# Fitting a two-helix minibinder to a Pseudomonas RloB domain protein

Charged side chains are comfortable in water, and a binder that covers them must offer something in return. That is the problem at this site on an RloB domain-containing protein from Pseudomonas, where acidic and basic groups mingle with histidines, leucines and phenylalanines across helices and loops. Nothing here is measured: every structure and every effect on binding is a computed prediction.

Target sequence: MARNASSFARGEPKFAFEKKILVLCEDTKSGKQYLQEAADHFRAALVVEVAHAGVTHPSGIVEHAIQRQKKFDEVYCAIDRDSHVCFNKALDMAHAHKKITVVPSYPSFEFWILLHFGYCRKPFNRTGTRSPGAGVIKEIKTHPLLSDYDKGKDRSYFHELLGEPFNTARKMAPKVLQDAKDSNQLNPSTEIHLLIDKFELLSEPQLK

Starting binder sequence: QEEQYVEAMEQVWQLIQEVYAQLAAARGSGSRAEAKALWARLRALFKQYRQLREELREYRERQAQ

The 65-residue binder meets the site with two helices. Each trial mutates the working design, meaning the best binder so far. Mutated residues always belong to the binder.

## Trial 1: Tyr49 to Ile

Predicted affinity following Tyr49 to Ile turns out lower. Tyr49, on the second helix, only grazes the target's Arg43 and Leu207, yet the isoleucine variant has no reliable bound pose. Such light contacts do not explain the loss. Tyr49 stays.

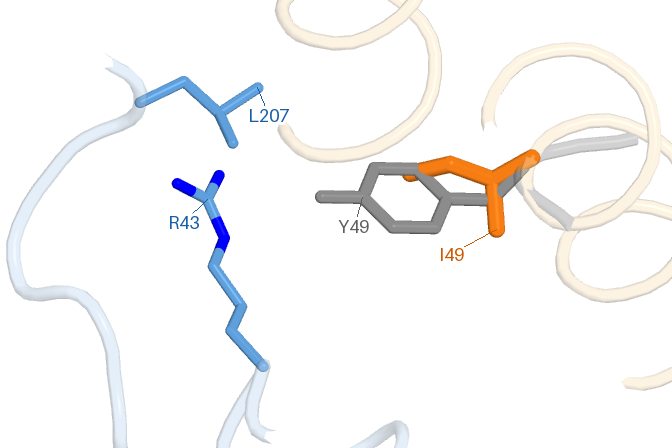
Tyr49 to Ile, overlaid on the earlier pose near target Arg43 and Leu207, with the old side chain gray, the new one orange and target residues blue. Dashes in these pictures mark polar contacts in a single prediction; the description keeps to bonds found in a majority of the models.

## Trial 2: Phe46 to Met and Arg57 to Leu

With Phe46 to Met and Arg57 to Leu, the binder is predicted to grip less tightly. On the second helix, Phe46 rests against target Asp40 and His159, while Arg57 has no steady partner. The variant cannot be placed confidently, and either change could be responsible. Both are dropped.

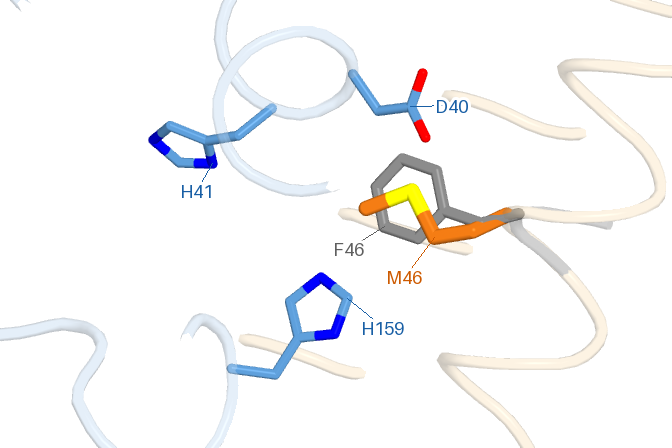
Phe46 to Met, overlaid on the earlier pose beside target Asp40, His41 and His159.

## Trial 3: Trp13 to Gln and Arg53 to His

Changing Trp13 to Gln and Arg53 to His makes modelled binding weaker. Trp13, on the first helix, lies against target Arg43, and Arg53, on the second, against target Leu46. Smaller replacements may cover these partners poorly, though no dependable pose emerges to show it. Neither is kept.

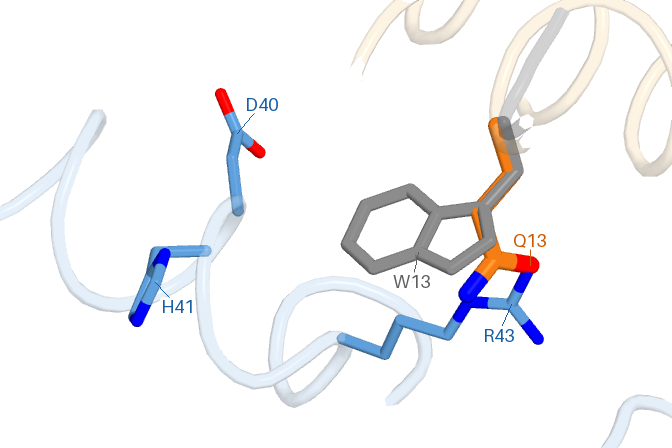
Trp13 to Gln, overlaid on the earlier pose beside target Asp40, His41 and Arg43.

## Trial 4: Arg53 to Met and Ala64 to Gly

The Arg53 to Met and Ala64 to Gly mutations compromise predicted affinity. Methionine could mimic arginine's packing against target Leu46 but lacks its charge, while glycine may loosen the binder's tail. The pose is uncertain, the effects cannot be separated, and the pair is discarded.

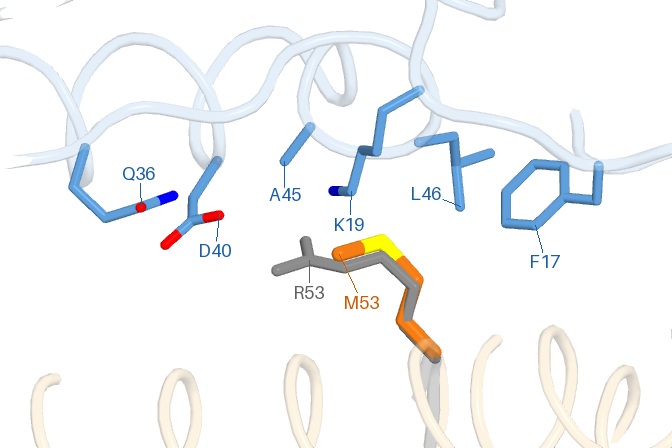
Arg53 to Met, overlaid on the earlier pose near target Phe17, Asp40, Ala45 and Leu46.

## Trial 5: Glu2 to Trp and Glu10 to Ala

Computed affinity after Glu2 to Trp and Glu10 to Ala comes out lower. On the first helix, Glu2 makes no lasting contact, but Glu10 forms a salt bridge with target Arg43. Losing that charge pair plausibly explains the unsettled pose, although the tryptophan may contribute. Both glutamates remain.

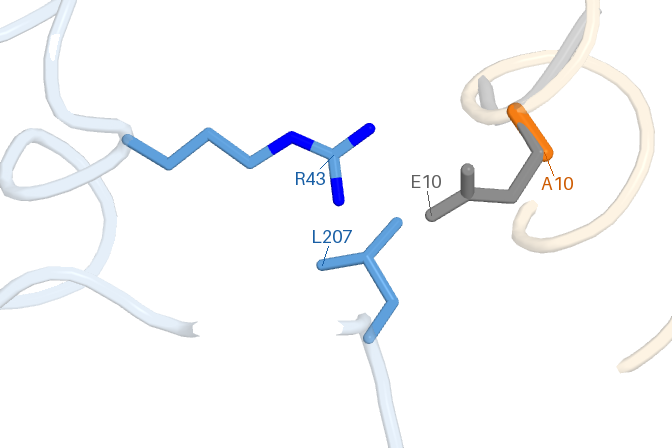
Glu10 to Ala, overlaid on the earlier pose beside target Arg43 and Leu207.

## Trial 6: Glu10 to Gln and Leu42 to Ser

The binder carrying Glu10 to Gln and Leu42 to Ser is expected to hold less tightly. Glutamine keeps glutamate's shape without the charge that attracts target Arg43. Serine removes most of the second-helix side chain touching target His159. Either loss could matter, no convincing pose appears, and both mutations are set aside.

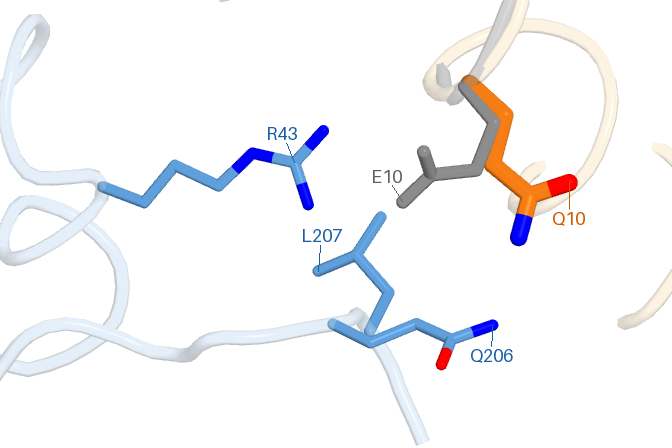
Glu10 to Gln, overlaid on the earlier pose beside target Arg43, Gln206 and Leu207.

## Trial 7: Phe46 to Leu

Phe46 to Leu makes predicted binding weaker. The ring that meets target Asp40 and His159 gives way to a branched side chain, and the binder's placement becomes uncertain. Leucine is also hydrophobic, which suggests that a flat aromatic face matters more here than greasiness alone. Phe46 stays.

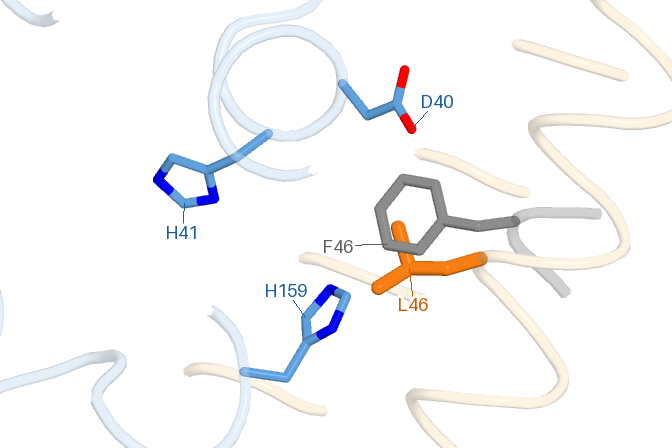
Phe46 to Leu, with target Asp40, His41 and His159.

## Trial 8: Glu10 to Met and Phe46 to Leu

The Glu10 to Met and Phe46 to Leu mutations reduce computed affinity. Both the salt bridge to target Arg43 and the ring against target Asp40 and His159 are removed, leaving no trustworthy pose. Leu46 is unfavorable by itself, so methionine's share is unknown. Neither carries forward.

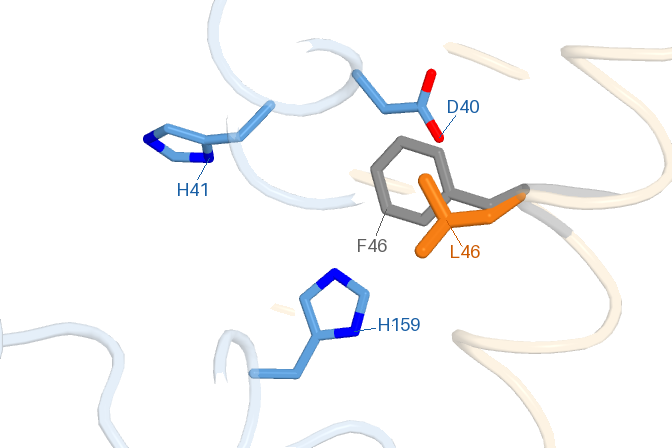
Phe46 to Leu, overlaid on the earlier pose beside target Asp40, His41 and His159.

## Trial 9: Leu42 to Tyr and Arg53 to Lys

Predicted affinity following Leu42 to Tyr and Arg53 to Lys is about unchanged. The binder, however, docks differently. Position 42 leaves target His159 to lie against His143 and Pro144, hydrogen bonding to His143. Position 53 trades target Leu46 for hydrogen bonds to the backbone of His159 and Glu160. With no clear gain, the working design stands.

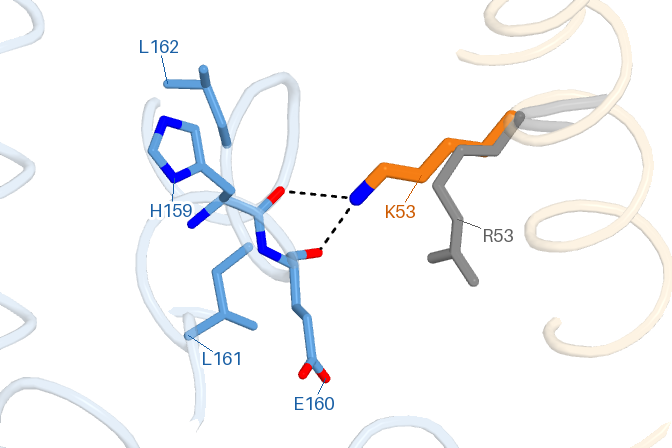
Arg53 to Lys, with the old binder overlaid on the new pose near target His159, Glu160, Leu161 and Leu162.

## Trial 10: Arg57 to Asp

The Arg57 to Asp form is predicted to grip the target less tightly. Arg57 has no persistent contact and the variant has no reliable pose, so contacts offer no explanation. Losing positive charge might disturb longer-range attraction or the helix itself. Arg57 is retained.

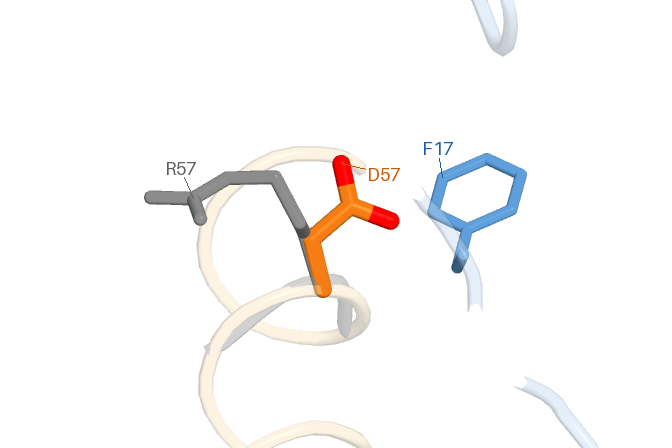
Arg57 to Asp, overlaid on the earlier pose near target Phe17.

## Trial 11: Trp39 to Ile

Trp39 to Ile makes predicted binding much stronger. The second-helix tryptophan leans on target Glu160, whereas isoleucine nestles against both His159 and Glu160. Elsewhere, binder Arg27 gains packing against target Glu160, and binder Arg43 against target Ser156. The more compact side chain probably lets the helices seat better on this patch. Ile39 joins the working design.

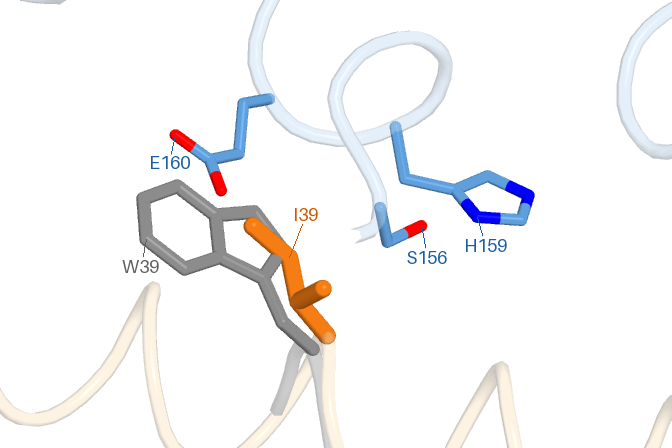
Trp39 to Ile, with target Ser156, His159 and Glu160.

## Trial 12: Arg27 to Lys and Arg53 to Lys

The Arg27 to Lys and Arg53 to Lys mutations boost modelled affinity. On the first helix, Lys27 preserves arginine's hydrogen bonds to the backbone of target His159, Glu160 and Leu162, but not its packing against Glu160.

In the working design, Arg53 forms a salt bridge with target Asp40 and touches Ala45 and Leu46. Lys53 gives up that bridge, lies against target Phe17 and Leu46, and hydrogen bonds to the Ala45 backbone. Lysine may suit both positions because its flexible stem can bring a charged tip to backbone oxygens.

Meanwhile, binder Tyr20 gains contact with target His159, binder Arg43 pairs with target Glu37, and binder Tyr49 hydrogen bonds to target Arg43, while binder Arg60 leaves target Phe17. Neither lysine can be credited alone, and both are kept.

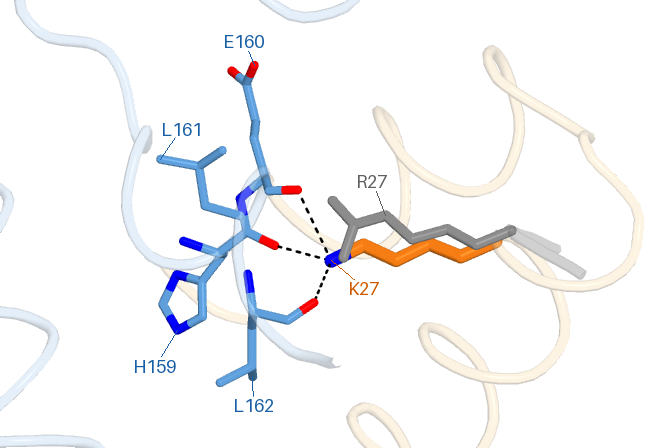
Arg27 to Lys, with target His159, Glu160, Leu161 and Leu162.

## Trial 13: Trp13 to Asp and Lys27 to His

Expected affinity after Trp13 to Asp and Lys27 to His turns out lower. Asp13 replaces packing against target Arg43 with a salt bridge, but binder Glu10 and Tyr49 lose their bonds to that arginine, perhaps through competition. The shorter His27 touches target Glu160 and keeps backbone hydrogen bonding only to His159. Binder Phe46 gains contact with target Arg43, apparently without compensating. Either mutation could be at fault, and both are dropped.

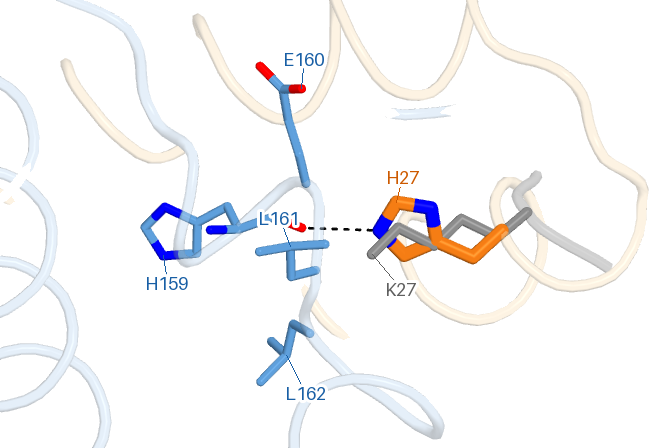
Lys27 to His, with target His159, Glu160, Leu161 and Leu162.

## Trial 14: Val6 to Lys and Phe46 to His

With Val6 to Lys and Phe46 to His, the binder is predicted to grip about as tightly. The pose shifts, and position 6, on the first helix, moves from target Lys14 and Phe15 to Leu207. His46 keeps contact with target Asp40 but loses His159. Its flat ring may partly stand in for phenylalanine, though Lys6 could mask a cost. Neither is adopted.

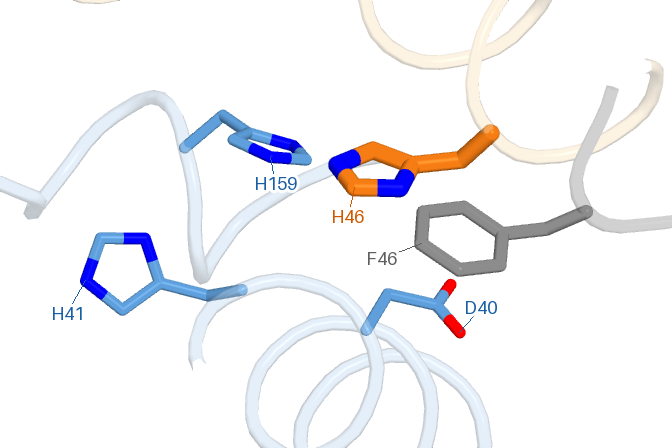
Phe46 to His, with target Asp40, His41 and His159.

## Trial 15: Ser31 to Asn and Glu34 to Arg

Ser31 to Asn and Glu34 to Arg make essentially no difference to computed binding. Position 31, in the loop, and position 34, on the second helix, have no steady target contact before or after, which probably explains the tolerance. Binder Tyr49 loses its hydrogen bond to target Arg43 without evident cost. The working design is unchanged.

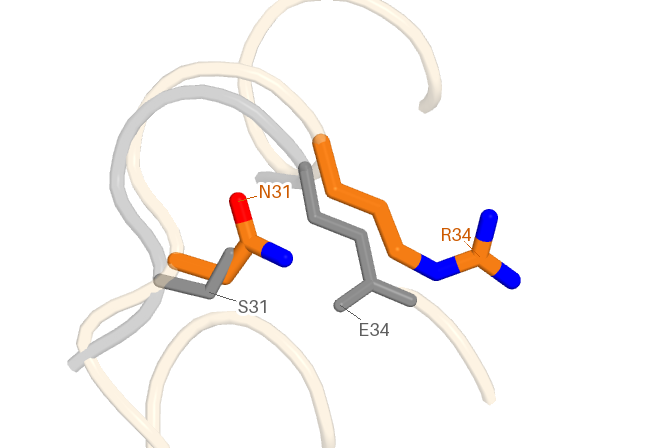
Ser31 to Asn and Glu34 to Arg, with no target residue close enough to draw.

## The resulting design

The best design comes from trial 12 and carries Arg27 to Lys, Trp39 to Ile and Arg53 to Lys. It is predicted to bind far better than the starting binder, with a confidently modelled interface.

Final binder sequence: QEEQYVEAMEQVWQLIQEVYAQLAAAKGSGSRAEAKALIARLRALFKQYRQLKEELREYRERQAQ

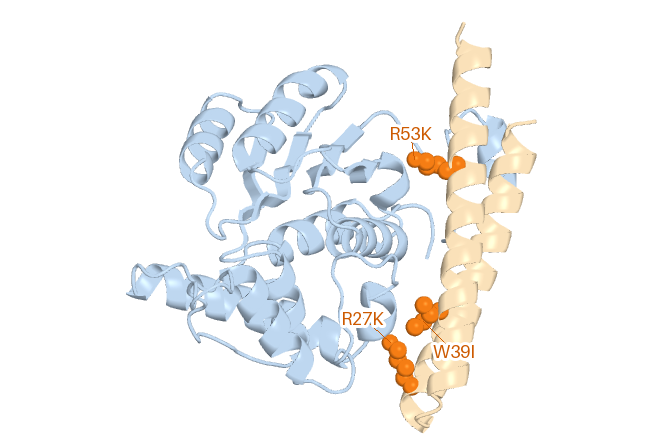
The final complex, with the target pale blue, the binder pale orange and side chains that differ from the start as orange spheres.

## What this target wants from a binder

Around target His159 and Glu160, the predictions favor a compact hydrophobic side chain at binder position 39, where isoleucine gives the only gain traceable to a single mutation. Binder Tyr20, Leu42 and Phe46 complete the packing around His159, with a flat ring apparently preferred at 46.

They also favor lysines at binder positions 27 and 53, taken together, donating hydrogen bonds to the target's backbone. Target Arg43 is met by an acid at binder position 10 and aromatic rings at 13 and 49. The binder's own Arg43 pairs with target Glu37 and Asp154, and its Arg50 with target Asp40. Binder Val6, Met9, Leu56 and Arg57 cover the target loop containing Phe15 and Phe17.

The predictions argue against bulky tryptophan at binder position 39, leucine at 46, isoleucine at 49 and aspartate at 57. Paired mutations also caution, less firmly, against neutralizing Glu10, shrinking Trp13 or Leu42, or removing the positive charge at 27 or 53.